The target is a DUF2007 domain-containing protein.

Target sequence: MISKLSREDRIIWIDPREADDLIALLRLVGITCGAPTAGTQPGEVCIPLPDNAGDSELSRAEAILSEFNRMRSTRAMHQAQEN

Starting minibinder sequence: SSELAKEVKRELFKALARLLKIVAKNEEADEKILRAITIFYYVLSRKEGKLSEEDKEELRQAMEDFKQAAEENGLIEEPAEEFIELLEEFIEEN

The predicted pose of the binder on its target:
Amino acid sequence: MISKLSREDRIIWIDPREADDLIALLRLVGITCGAPTAGTQPGEVCIPLPDNAGDSELSRAEAILSEFNRMRSTRAMHQAQEN
Amino acid sequence: SSELAKEVKRELFKALARLLKIVAKNEEADEKILRAITIFYYVLSRKEGKLSEEDKEELRQAMEDFKQAAEENGLIEEPAEEFIELLEEFIEEN
Repeated sequence: MISKLSREDRIIWIDPREADDLIALLRLVGITCGAPTAGTQPGEVCIPLPDNAGDSELSRAEAILSEFNRMRSTRAMHQAQEN
Repeated sequence: SSELAKEVKRELFKALARLLKIVAKNEEADEKILRAITIFYYVLSRKEGKLSEEDKEELRQAMEDFKQAAEENGLIEEPAEEFIELLEEFIEEN
């Protein structure tokens, strides 16, 4: 699953196994996200971003999420190459 | 033999927490700083024991990017310098 951020809805969809780590980091850098709720599918949770988040705060959250996605993808690729 | 590595990692997490507080208070922390911090957090918060060579390379690159971005934005503070010193030691010990 590739995690996504909707700027319009102020929601992140992410794998439940990674949600706690992402939430912790977002809160530590000052982005007050809410508790995860069930997503639209069983392998997915929703993380609400602040209702009043502006473009700057959404871009900060998106940069963090993008790096989370890159780190996961890079490790999966390198592990396959080592096998 | 891993008692020293555990102590360095504990101090590293304390330093990371102080760094994250500075970033949280600075609304001007740019995208480069946020990406580097995400890499530090992602790699260091995993519970998999030893760092792979890939992890070390990722941390070294993120450290260089962080230093450059922090200097460009005037965000060089004692907690950031302390974190970098501990991170370099952690990489060498692992």

All structures and outcomes here come from computational prediction; none has been measured.

What happens when V23A shortens a side chain in the binder's first helix?

Result: The candidate underperforms the starting design in silico. Valine only grazes target V29 and R60, and alanine keeps just the light touch on R60. Elsewhere, binder E31 loses its packing against target A63, and binder R35 its salt bridge to target E67, suggesting a shift in the fit. The starting design remains the current lead.

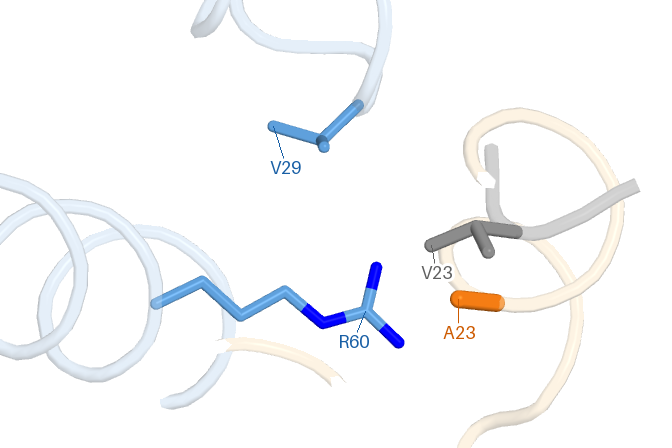
V23A beside target V29 and R60, with the old side chain in gray, the new one in orange and target residues in blue. These views use one predicted model apiece and draw its polar contacts as dashes; only those that persist from model to model count as bonds in the text.

Does Y41F, which removes a hydroxyl group in the binder's second helix, make a difference?

Result: The calculation rates it about level with the current lead, which stays. Phenylalanine rests against target D21 and L25 just as tyrosine does, so the hydroxyl appears dispensable.

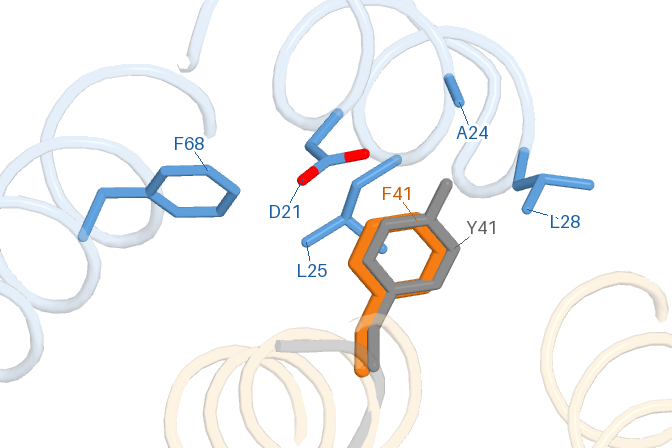
Y41F among target D21, A24, L25, L28 and F68.

How does Y41L, a branched aliphatic side chain at the same position, compare?

Result: It comes out far behind in the prediction and is dropped. Tyrosine lies against target D21 and L25, but with leucine the binder cannot be placed reliably. Since phenylalanine is tolerated, this site probably needs the broad, flat surface of a ring as well as hydrophobic character.

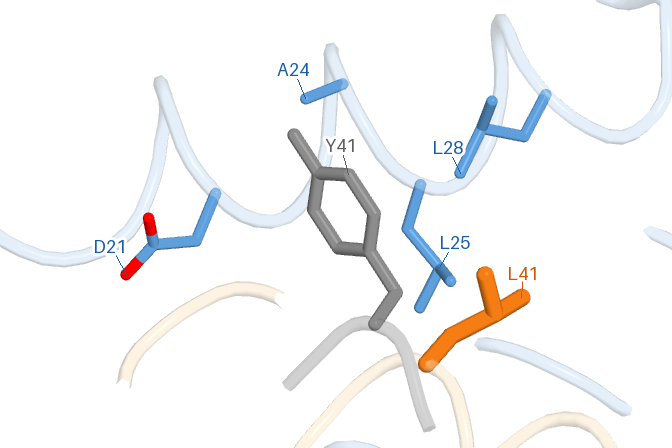
Y41L with target D21, A24, L25 and L28.

What does E31A do by removing a charge early in the binder's second helix?

Result: The prediction is essentially unchanged, and E31 stays. Glutamate touches target A63, while alanine has no lasting partner. Binder L34 now reaches A63, and the backbone of binder V23 hydrogen-bonds to target R60, which may offset the loss.

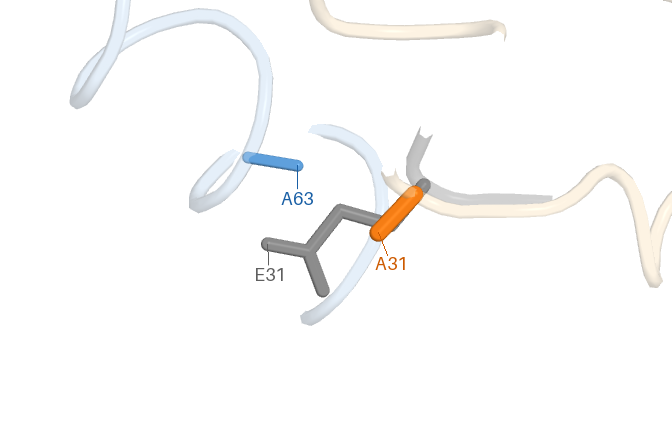
E31A next to target A63.

What if E54L swaps an acid for a hydrophobic residue in the binder's third helix?

Result: This candidate outperforms the current lead in silico, and E54L is carried forward. Glutamate touches target H78 and hydrogen-bonds to it. Leucine gives up that bond but spreads across target T74, R75 and H78, while binder E58 gains a salt bridge to R75. Even polar residues have carbon-rich surfaces, and leucine plausibly benefits from covering them.

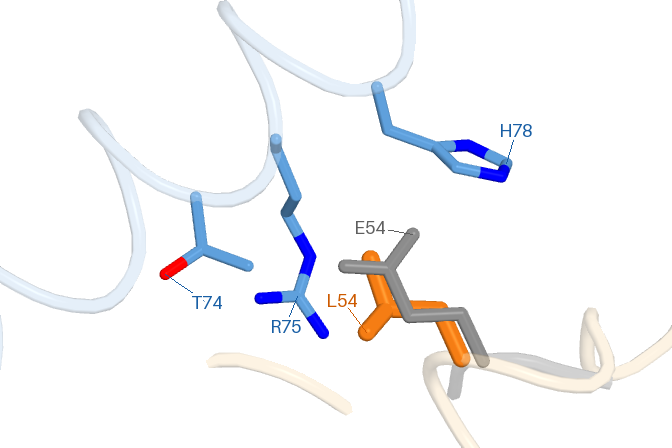
E54L alongside target T74, R75 and H78.

How does the binder respond to E31H/T38N/I39Y, all in its second helix?

Result: The calculation strongly disfavors the combination, so it is discarded. In the current lead, E31 meets target A63, T38 nestles among target L25, I64, E67 and F68, and I39 lies on target E67 and M71. The candidate has no dependable bound arrangement. A more polar asparagine or a bulky tyrosine could disturb this close packing, but no single mutation can be blamed.

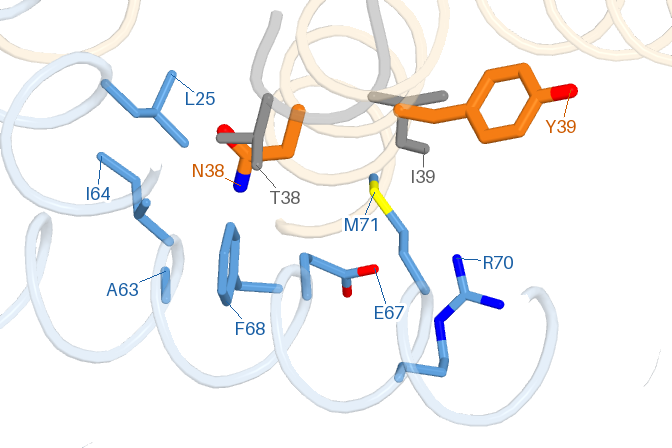
T38N/I39Y amid target L25, I64, E67, F68 and M71.

Does it matter if E77N neutralizes a charge in a binder loop?

Result: The two designs are about even in silico, and the current lead stands. Neither glutamate nor asparagine makes a consistent contact with the target, which probably explains the indifference.

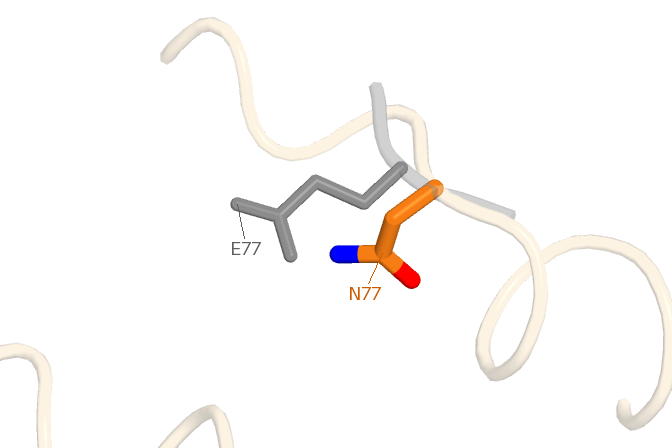
E77N, with no target residue near enough to be shown.

What follows when E58D shortens an acid in the binder's third helix?

Result: The prediction hardly moves, so E58 is retained. Both acids form salt bridges with target R70 and R75, and aspartate also touches target M71. The long, flexible arginines seem able to accommodate either reach.

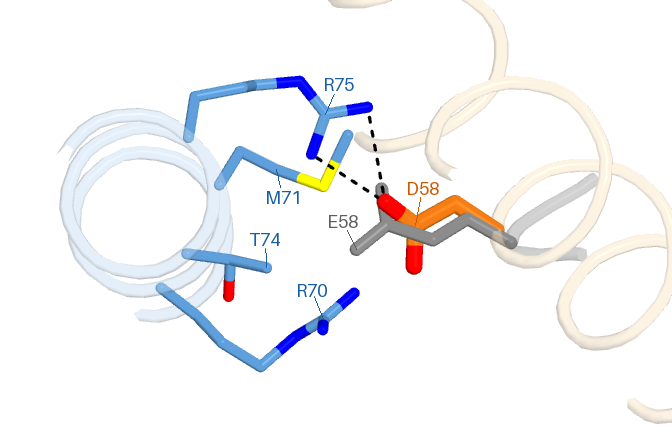
E58D near target R70, M71, T74 and R75.

How does Y41H fare, placing a smaller, more polar ring in the binder's second helix?

Result: It is disfavored by the calculation, and tyrosine stays. Both rings contact target L25. The backbone of binder V23 gains a hydrogen bond to target R60, but binder R35 leaves target A63 and binder R46 loses its salt bridge to target D21. Histidine may offer too little nonpolar surface to stand in for tyrosine as phenylalanine does.

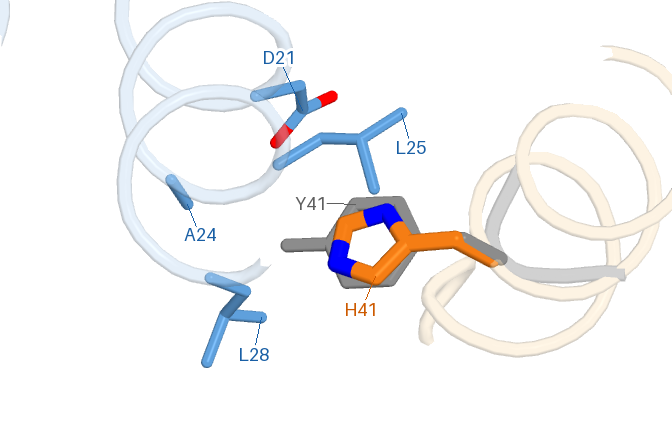
Y41H facing target D21, A24, L25 and L28.

And what of Y42H, the same exchange one position along?

Result: The candidate comes out behind in the prediction and is set aside. Histidine keeps tyrosine's packing against target F68 and M71 but lacks its hydrogen bond to target E18. Binder R46 loses salt bridges to target E18 and D21 and sits near the similarly charged target R75. These changes, along with extra polarity against a hydrophobic patch, may outweigh new backbone hydrogen bonds from binder V23 and N26 to target R60.

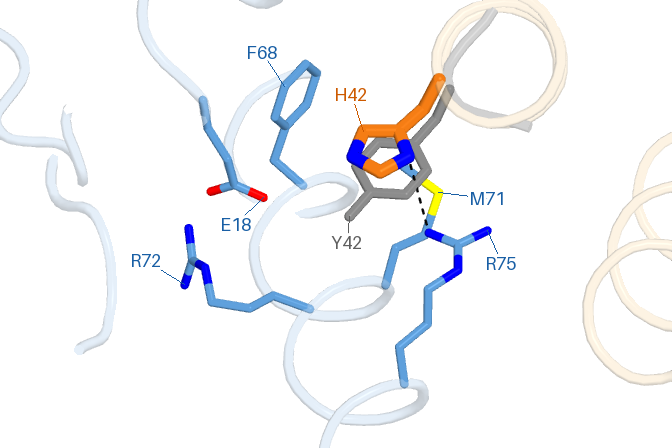
Y42H with target E18, F68, M71, R72 and R75.

Where does L20M/A24T/V43L, spanning the binder's first two helices, leave the design?

Result: It underperforms in silico, and none of the mutations is kept. Position 20 trades target L25 for V29 while staying on L28, position 24 remains on target V29, and position 43 goes from brushing target R75 to lying on M71. Binder R35 loses contact with target A63 and S66, while binder R46 loses its bridge to target E18 and nears R75. Those indirect changes may be the cost, though their source cannot be isolated.

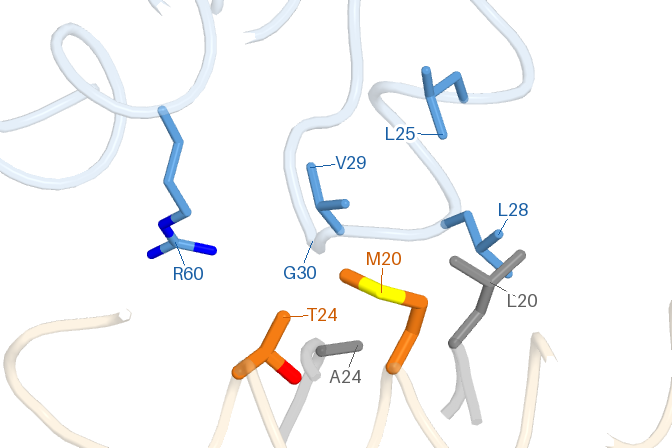
L20M/A24T beside target L25, L28, V29, G30 and R60.

What is the effect of I39F, which puts an aromatic ring in the binder's second helix?

Result: The prediction puts it far behind the current lead, so isoleucine stays. Both side chains meet target E67 and M71. Binder Y42 gains packing against target E18, but binder R35 loses its packing and salt bridge with E67, and binder L54 slips off target T74. The ring may crowd its neighbors, although the contacts only partly explain so large a drop.

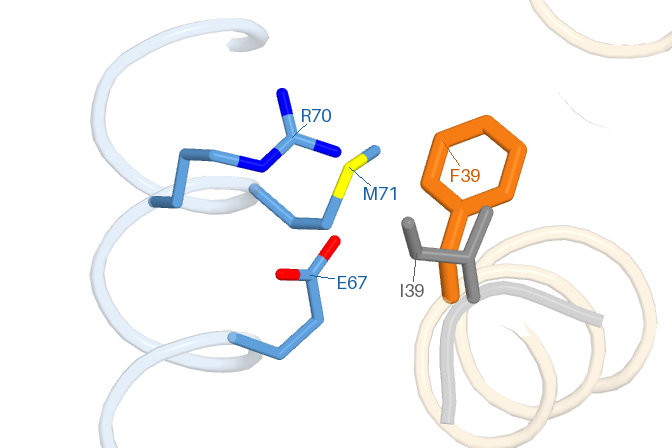
I39F against target E67, R70 and M71.

Does L54I, which moves a side-chain branch in the binder's third helix, change anything?

Result: It roughly ties in the calculation, and leucine is retained. Leucine covers target T74, R75 and H78, whereas isoleucine reaches only H78. The earlier gain here may therefore owe more to replacing glutamate with a hydrophobic group than to the breadth of leucine's contacts.

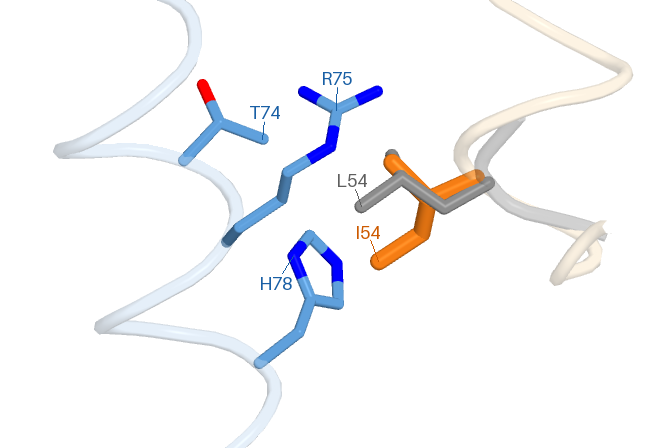
L54I by target T74, R75 and H78.

What comes of A17H/R35K/I37V, in the binder's first and second helices?

Result: The calculation favors this candidate, which becomes the current lead. Histidine reaches target L28, where alanine had no stable contact, and binder Y41 also settles onto L28. Lysine keeps arginine's packing against target E67 but loses the salt bridge, along with the contacts to target A63 and S66. Position 37 has no regular partner in either form. Fuller coverage of L28 is a plausible explanation, but the credit belongs to the set.

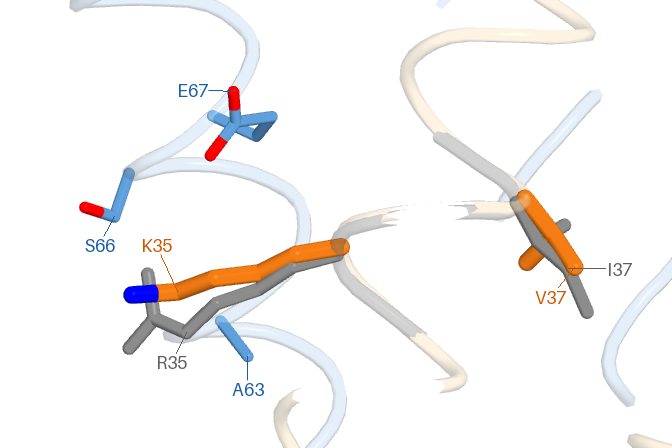
R35K/I37V with target A63, S66 and E67.

How does Y42L do, exchanging a ring for an aliphatic side chain in the binder's second helix?

Result: It comes out ahead in the prediction and joins the current lead. Leucine stays on target F68 and M71 and adds D21, giving up tyrosine's contact with target R75 and hydrogen bond to E18. Binder L34 gains target A63 and I64, and the backbone of binder A29 hydrogen-bonds to target R60. Taken with Y42H, this suggests that a smaller residue helps the helix settle, provided it is nonpolar.

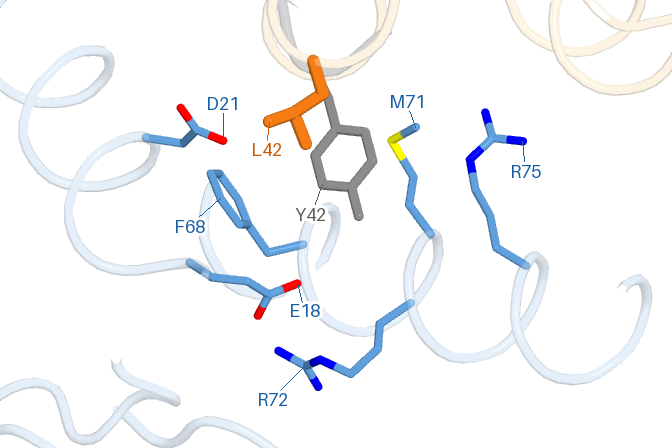
Y42L among target E18, D21, F68, M71 and R75.

What happens with K32T/L42Y/E85R, which restores that tyrosine alongside mutations in the binder's second and fourth helices?

Result: This combination underperforms in silico and is not adopted. Positions 32 and 85 make no persistent target contact before or after. Tyrosine trades target D21 for R75, while binder A29 and L34 lose their respective contacts with target R60 and I64. Undoing Y42L is the likeliest cause, given that mutation's effect alone.

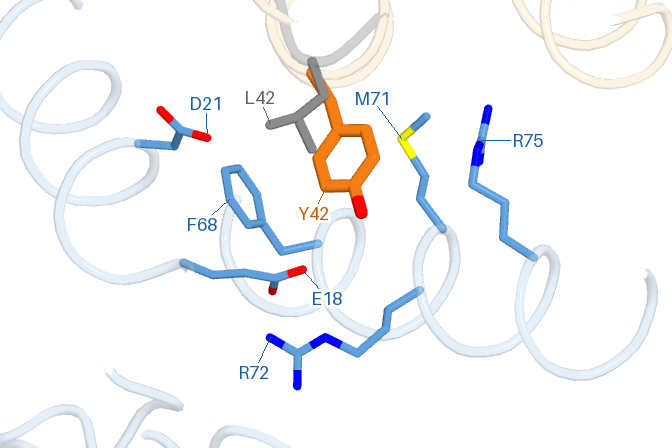
L42Y near target E18, D21, F68, M71 and R75.

How does Y41H behave now that its neighbor in the binder is leucine?

Result: It is heavily disfavored by the calculation, leaving the current lead in place. Tyrosine spans target L25 and L28, but histidine reaches only L25. Binder T38 also loses target F68, and binder E58 approaches another acid, target E67. A larger, less polar ring again appears to suit this site.

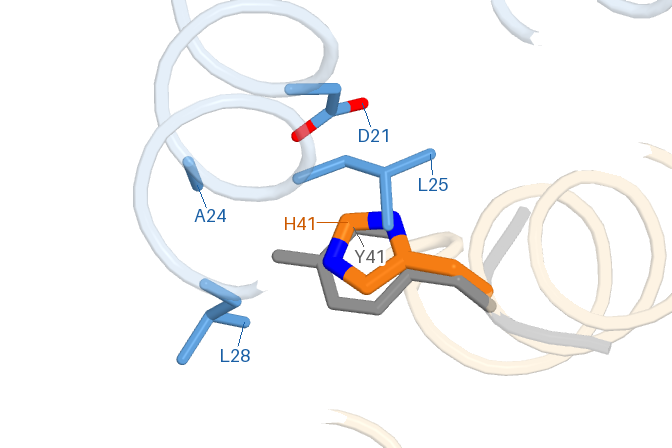
Y41H beside target D21, A24, L25 and L28.

What about Y41H/L42Y/E58D, across the binder's second and third helices?

Result: The candidate falls behind in the prediction and is not kept. Position 41 loses target L28 and position 42 loses target D21, while aspartate preserves the bridges to target R70 and R75 and adds M71. The direction agrees with the single mutations, but the contacts do not clearly explain why the drop is smaller than for Y41H alone.

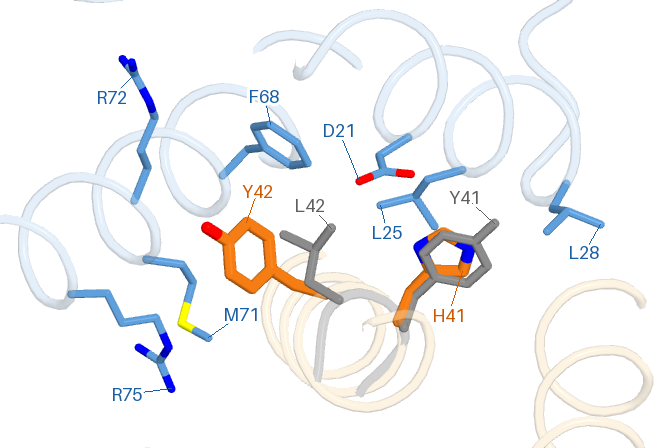
Y41H/L42Y with target D21, L25, L28, F68 and M71.

The best design overall carries A17H/R35K/I37V/Y42L/E54L. It far outperforms the starting design in silico, and its interface is predicted with confidence.

Final sequence: SSELAKEVKRELFKALHRLLKIVAKNEEADEKILKAVTIFYLVLSRKEGKLSELDKEELRQAMEDFKQAAEENGLIEEPAEEFIELLEEFIEEN

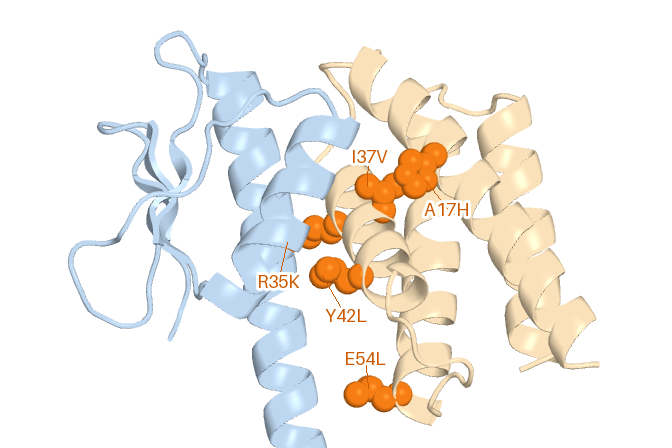
The whole final complex, with the target in pale blue, the binder in pale orange and side chains that differ from the start as orange spheres.

The predictions favor a binder whose second helix lies closely along target L25, I64, E67, F68 and M71, using binder L34, T38, I39, Y41 and L42. Position 41 does best with tyrosine or phenylalanine, position 42 with leucine, and position 39 with isoleucine rather than an aromatic ring.

On one flank, binder H17, L20 and A24 cover target L28 and V29, valine is preferred over alanine at binder position 23, and nearby backbone groups hydrogen-bond to target R60. On the other, the calculation favors leucine or isoleucine at binder position 54, against target H78. Binder D55 and E58 pair with target R75, and E58 also with R70, with either acid serving at 58. Some polar contacts appear expendable, since the best design lacks the original salt bridges from binder positions 35 and 46.

For predicted binding, the choices to avoid are histidine at binder position 41 or 42, leucine at 41 and phenylalanine at 39. This target appears to reward nonpolar surface when its size and shape suit the particular site.